# Shaping a nanobody against a CarD-like protein from Slackia

The target was a CarD-like/TRCF RNAP-interacting domain-containing protein from Slackia, possibly just one domain of it.

Target sequence: MFHQFDKVVYANYGACTITETDAHVSFGGGSEKTYYVLSPSSKRGGTVYVPVDHEDLMTPVINRTEALSLIESIDLIATDDFNDANSKTVEEHFKSRLRQCDCATAICVLKTMRERITEQKRKKRLPSSMYTRLFDQANHRVLSELSAALEIEEDEVVQFIVAHNRDANA

Starting nanobody (VHH, 118 residues): QVQLVESGGGLVQAGGSLRLSCAASGSTSSIRRMGWYRQAPGKERELVAAIAVFVNITYYADSVKGRFTISRDNAKNTVYLQMNSLKPEDTAVYYCAAKSGAYGFRYWGQGTQVTVSS

Co-folded model of the target and the binder:
Amino acid sequence: MFHQFDKVVYANYGACTITETDAHVSFGGGSEKTYYVLSPSSKRGGTVYVPVDHEDLMTPVINRTEALSLIESIDLIATDDFNDANSKTVEEHFKSRLRQCDCATAICVLKTMRERITEQKRKKRLPSSMYTRLFDQANHRVLSELSAALEIEEDEVVQFIVAHNRDANA
Amino acid sequence: QVQLVESGGGLVQAGGSLRLSCAASGSTSSIRRMGWYRQAPGKERELVAAIAVFVNITYYADSVKGRFTISRDNAKNTVYLQMNSLKPEDTAVYYCAAKSGAYGFRYWGQGTQVTVSS
Repeated sequence: MFHQFDKVVYANYGACTITETDAHVSFGGGSEKTYYVLSPSSKRGGTVYVPVDHEDLMTPVINRTEALSLIESIDLIATDDFNDANSKTVEEHFKSRLRQCDCATAICVLKTMRERITEQKRKKRLPSSMYTRLFDQANHRVLSELSAALEIEEDEVVQFIVAHNRDANA
Repeated sequence: QVQLVESGGGLVQAGGSLRLSCAASGSTSSIRRMGWYRQAPGKERELVAAIAVFVNITYYADSVKGRFTISRDNAKNTVYLQMNSLKPEDTAVYYCAAKSGAYGFRYWGQGTQVTVSS
């Protein structure tokens, strides 16, 4: 299914590179199992092990053409107006959406959290820590995947989008 | 250059259906978004539906959600607008549009008339 050096998105790690496809490891003295070994692209580093029977939790990083089409289509992505009196219900809703491993959905969450935080600030309220955490999670996913797809540094992604879309909207 | 040719318009009774087609030809590999606009007499042209070419993103105006479906045939560079449960208010000239490269919608079809009678 996946091969060495494929780029994938997994869980909260954002874009990763597969370094091994068939690592045989025994954790905690249990029976040996077979894993994909992932290296997150972020400068934070680390090594992530994904059981080969959980490969459906990994999604290929989009290619450059898809990335360009996505950033040109950000305006078409509606925000998610889900809300509830129980903040834990709101948090679980958006965490569930982010588990879909779809960059467009991450952008939906990102836009939604930015909008809600901006509204809180306009009303002179402190930003919700829950909205801020969801924003950061969505933002990390979007920046790391676009960084990988466009082959640029994560801190260059926002400027790239702004410049690209300014020309696209001229 | 890109040429867009619409087809499938016509006269239909309220509650009926029509399927519009828009075939793109020419330098089509750079098209990243296609869409349908409509313009009724005396009204401004409005975006009805849009579809991104390489990612799974679609847009629908509120007035058509649940009734219209936009789709694309990658092999034929053709976009479709399935219009169900048509209302007299849907009467308009429908235009296909395409966005290529870094610029906004740059290519327009000639339009096809849709008329919905009571």

The site centred on a largely helical stretch from target T65 to I77, with target A104 nearby and A168 in the C-terminal tail. The nanobody's CDR1 and CDR2 lay against that stretch, while CDR3 reached the tail. Numbering runs sequentially along each chain, without an antibody scheme, and every change was to the nanobody. All structures and binding outcomes here were computed, and none was measured.

## The helix face and its flanking loops

The first candidate was R32S+R33H+F54Y. In CDR1, R32 had rested on target L68 and S69 and formed a salt bridge with E72, while R33 paired with target D75, hydrogen-bonded to the E72 backbone and touched L76. F54 in CDR2 had covered target T65, E66 and S69. The combination was predicted to be harmless but no better, so the start remained the best design so far. Both salt bridges disappeared, and Y54 retained only target T65. New hydrogen bonds, from H33 to target S73 and from nanobody K99 to the target E72 backbone, may have compensated.

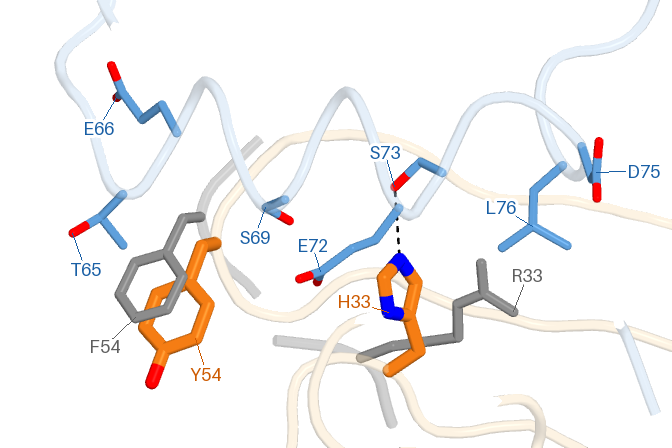
R33H and F54Y near target T65, S69, E72 and D75, with old side chains gray, new ones orange and target residues blue. Dashes in these pictures mark polar contacts in a single prediction; the description keeps to bonds found in a majority of the models.

I57R+T58S+G101Q replaced an isoleucine nestled against target S73, L76, I77 and A104, along with residues that only grazed target L76 and E72, respectively. It was predicted to bind far more weakly and was dropped. No reliable complex emerged. A long, charged arginine on that mostly nonpolar patch was a plausible cause.

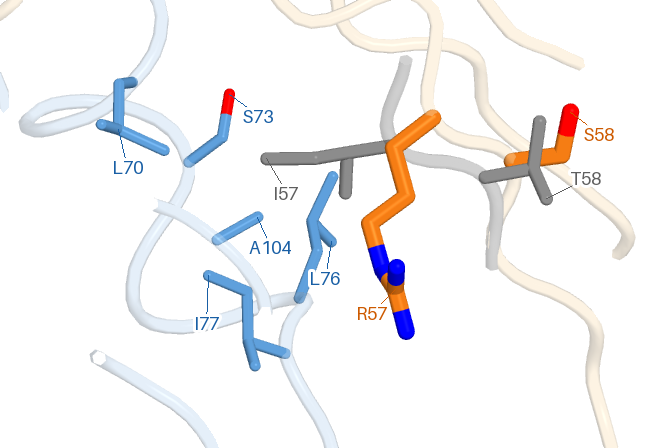
I57R and T58S, laid onto the earlier design's pose, near target S73, L76, I77 and A104.

R32S+R33K+Y59W altered the arginines paired with target E72 and D75, and the CDR2 tyrosine lying on target L76. The predicted effect was negative, and the changes were discarded. The model could not place this nanobody with confidence. Lysine keeps arginine's charge but offers fewer hydrogen bonds, and tryptophan needs more room than tyrosine, so either could have contributed.

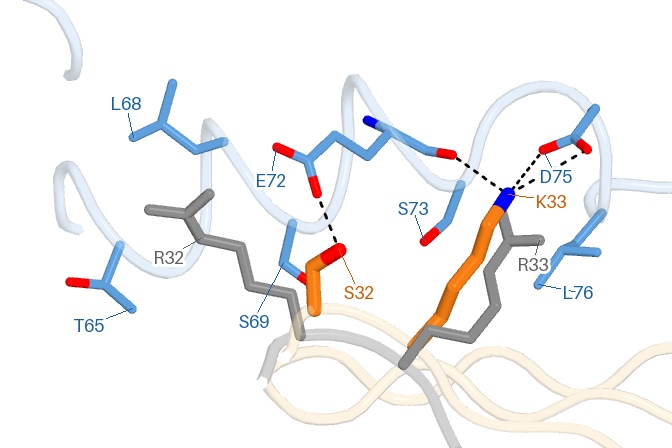
R33K and R32S beside target L68, S69, E72 and D75.

In V55L+I57P+Y59D, all the changes fell in CDR2, where V55 had touched target E66, S69 and L70, I57 the patch around target I77, and Y59 target L76. The candidate was predicted to impair binding severely and was set aside. Its position was unresolved, but proline may have distorted the backbone, and aspartate is a poor partner for leucine.

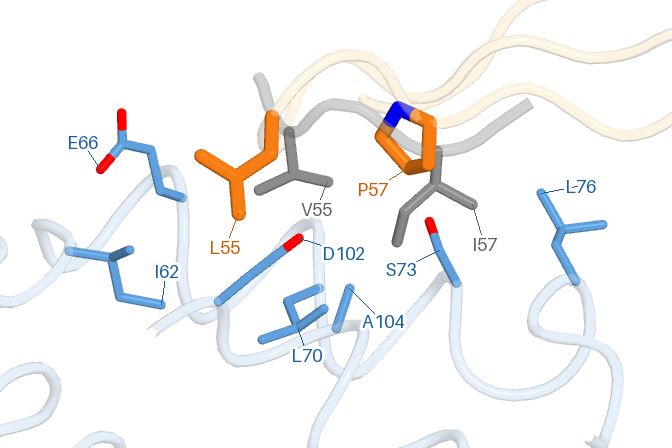
V55L and I57P, laid onto the earlier design's pose, near target E66, L70, L76 and A104.

R33H+I57Q+Y103G changed the partner of target D75, the isoleucine on target L76 and I77, and a CDR3 tyrosine that brushed target D167 and A168. By the model it was far less likely to bind, and it was not kept. There was no dependable pose. Since R33H had been tolerated in other company, the polar glutamine or the flexible glycine seemed likelier causes.

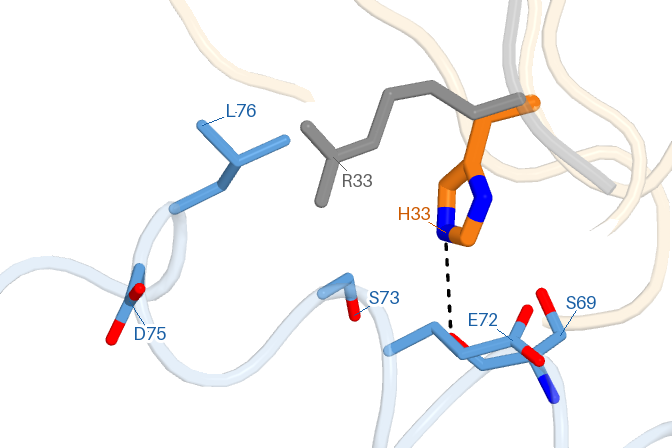
R33H beside target E72, S73, D75 and L76.

I57V alone trimmed a methyl group from the side chain touching target S73, L76, I77 and A104. Predicted binding was essentially unchanged, and the start stayed in place. Valine held only target I77, suggesting that a smaller branched, nonpolar residue sufficed here.

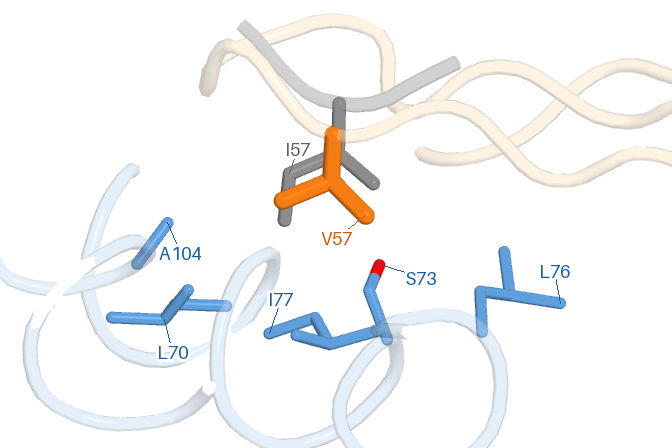
I57V near target S73, L76, I77 and A104.

## The surface around target S69 and E72

R32L exchanged the arginine that lay on target L68 and S69 and paired with E72. This single change was predicted to improve binding greatly, giving a new best design so far. Leucine lay against all those residues, and its backbone hydrogen-bonded to target S69. The backbone of nanobody F54 also bonded to target S69, nanobody K99 took over the salt bridge to target E72, and nanobody Y103 settled on target H164. Leucine probably fitted the surface beside target L68 better while freeing the glutamate for CDR3.

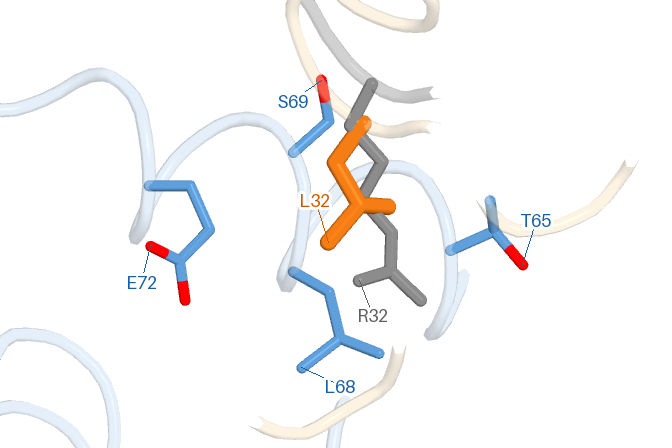
R32L against target T65, L68, S69 and E72.

V53L+I57V+Y103P was built on that design, in which V53 had skimmed target S69, I57 occupied its nonpolar patch and Y103 rested on target H164. The predicted effect was neutral, and the changes were not adopted. L53 gained a backbone hydrogen bond to target S69, but V57 lost target A104 and P103 scarcely reached target H164, so gains and losses may have cancelled.

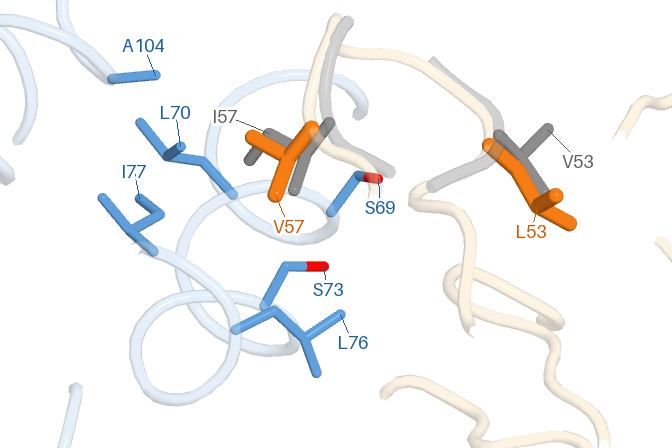
I57V and V53L near target S69, S73, L76 and I77.

## CDR3, the target's tail and the CDR2 edge

F54Y+K99R+R106S changed the ring over target T65, E66 and S69, the lysine paired with target E72, and an arginine at the fringe of target A170. It was predicted to bind more tightly and became the best design so far. Y54 kept the phenylalanine's contacts, R99 added a hydrogen bond to the target E72 backbone alongside the salt bridge, and S106 hydrogen-bonded to the target A168 backbone. Nanobody Y103 slipped off target H164. The added hydrogen bonds could explain the gain, though no change was tested alone.

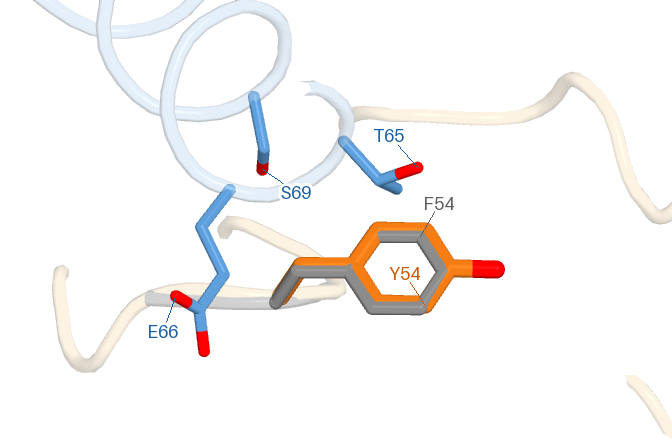
F54Y over target T65, E66 and S69.

Y59L+G101D+S106A replaced the tyrosine on target L76, a glycine just within reach of target H164, and the serine bonded to target A168. It was predicted to be very harmful and was rejected. L59 still touched target L76 and D101 gained nothing, while A106 lost the bonds to the tail and nanobody R99 lost part of its hold on target E72. Removing the serine hydroxyl, or adding a negative charge near an acidic surface, may have loosened CDR3.

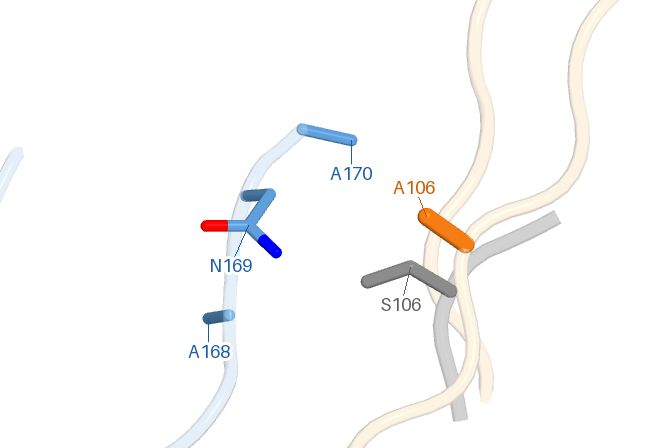
S106A beside target A168, N169 and A170.

V55Y put an aromatic ring where valine had met target E66, S69 and L70. The predicted effect was strongly negative, so valine stayed. Tyrosine kept those contacts and even hydrogen-bonded to the target E66 backbone. However, nanobody I57 lost target S73, and nanobody R99 and S106 each lost a hydrogen bond. The bulky ring probably shifted the whole nanobody, costing more at a distance than it gained locally.

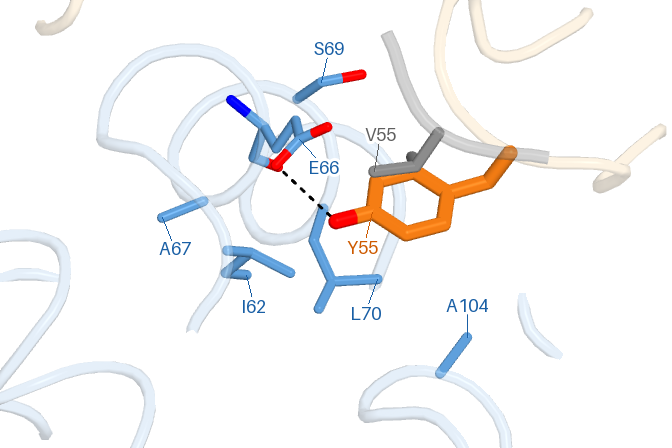
V55Y near target E66, S69 and L70.

G101E+Y103R+G104F altered CDR3 residues that made only glancing contact around target H164, D167 and A168. It was predicted to leave binding about the same and was not carried forward. E101 reached target L68 and F104 lay on target H164, but R103 found no steady partner and nanobody R99 sat less closely on target E72. This part of the loop appeared to accept large side chains without net benefit.

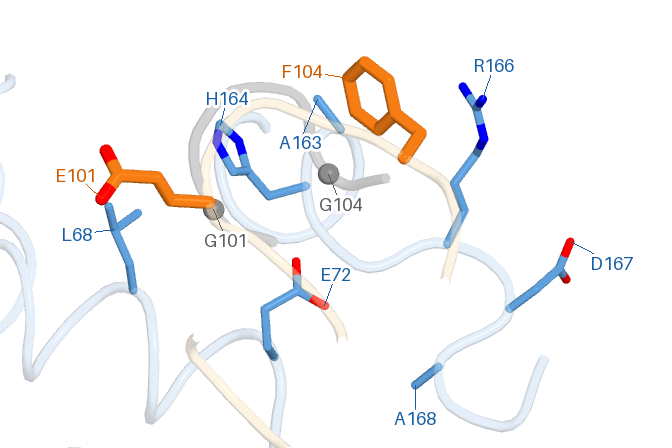
G104F and G101E near target L68, E72, H164 and A168.

V53L+I57V+Y103P then returned, this time on the design carrying F54Y+K99R+R106S. Here the V53 backbone already bonded to target S69, I57 touched target S73, L76, I77 and A104, and Y103 only brushed target D167. The set was predicted to be helpful, and it became the best design so far. L53 kept the backbone bond, V57 retained all but target A104, and P103 lay on target H164. Proline may have steadied the revised CDR3, restoring a contact that it had weakened in the earlier background.

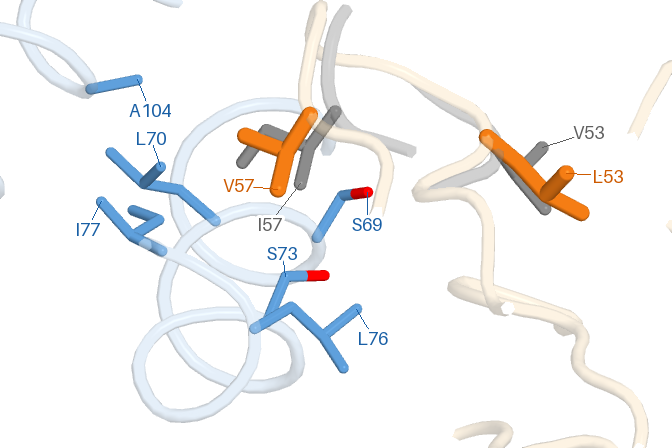
I57V and V53L beside target S69, L70, L76 and I77.

## The nonpolar ridge at target L70, L76 and I77

L53N+V55I+V57A changed the residue whose backbone bonded to target S69, and the valines on target E66, S69 and L70 and on target S73, L76 and I77. The model made this candidate much less likely to bind, and it was abandoned. Nanobody N53 and Y54 lost their backbone bonds to target S69, I55 lost touch with that serine, and A57 hardly reached target I77. CDR2 seemed to have come partly unseated.

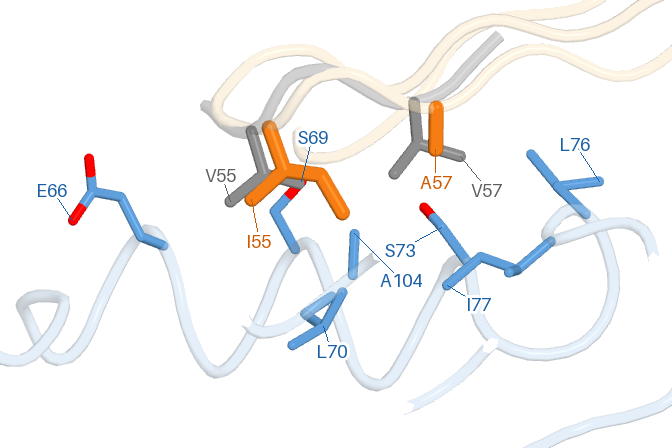
V55I and V57A near target E66, L70, L76 and I77.

V57R+R99S+G104T replaced the valine on target L76 and I77, the arginine holding target E72 and touching A170, and a glycine at the interface's margin. It was predicted to bind much more weakly and was not retained. No trustworthy pose was found. Putting charge on the nonpolar ridge and removing the partner of target E72 were both plausible causes.

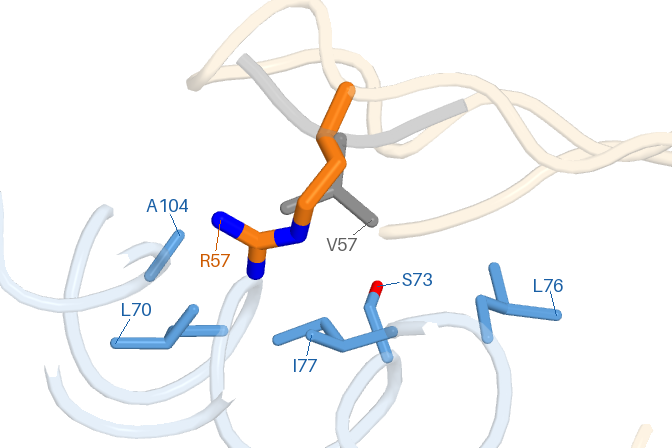
V57R, laid onto the earlier design's pose, near target S73, L76, I77 and A104.

V57L+Y59L+R99L put leucine in place of the valine and tyrosine that shared target L76, and of the arginine paired with target E72. This was predicted to impair binding sharply, leaving the best design so far unchanged. Again the pose was uncertain. Leucine cannot form the salt bridge, and its shape may have suited the ridge less well than the residues it replaced.

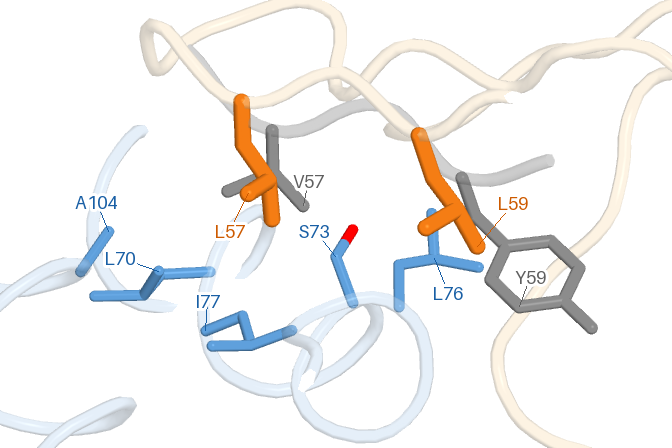
V57L and Y59L near target S73, L76, I77 and A104.

## What this target wants from a binder

The best design overall carried R32L+V53L+F54Y+I57V+K99R+Y103P+R106S. It was predicted to bind far more tightly than the start, with a confidently modelled interface.

Final sequence: QVQLVESGGGLVQAGGSLRLSCAASGSTSSILRMGWYRQAPGKERELVAAIALYVNVTYYADSVKGRFTISRDNAKNTVYLQMNSLKPEDTAVYYCAARSGAPGFSYWGQGTQVTVSS

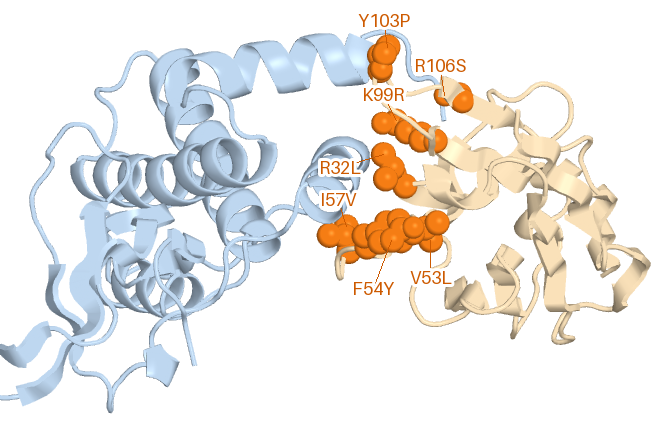
The final complex, with the target pale blue, the nanobody pale orange and side chains that differ from the start as orange spheres.

The predictions favored nonpolar cover along the target helix, with positive charges placed at its acids. Leucine at nanobody position 32, beside target L68, gave the clearest single gain, while R33 paired with target D75 and R99 with target E72. In CDR2 they favored backbone hydrogen bonds to target S69, an aromatic ring at 54, valine at 55, valine or isoleucine at 57, and tyrosine at 59. At the target's C-terminal end, nanobody P103 rested on target H164, while nanobody S106 and framework residues Y37 and W108 held target N169 and A170.

The predictions argued most directly against a bulky ring at 55. They also disfavored candidates that put anything but valine or isoleucine at 57, replaced Y59, or removed the positive charge at 99 or the hydroxyl at 106, although those changes always came with others and their individual costs remain uncertain.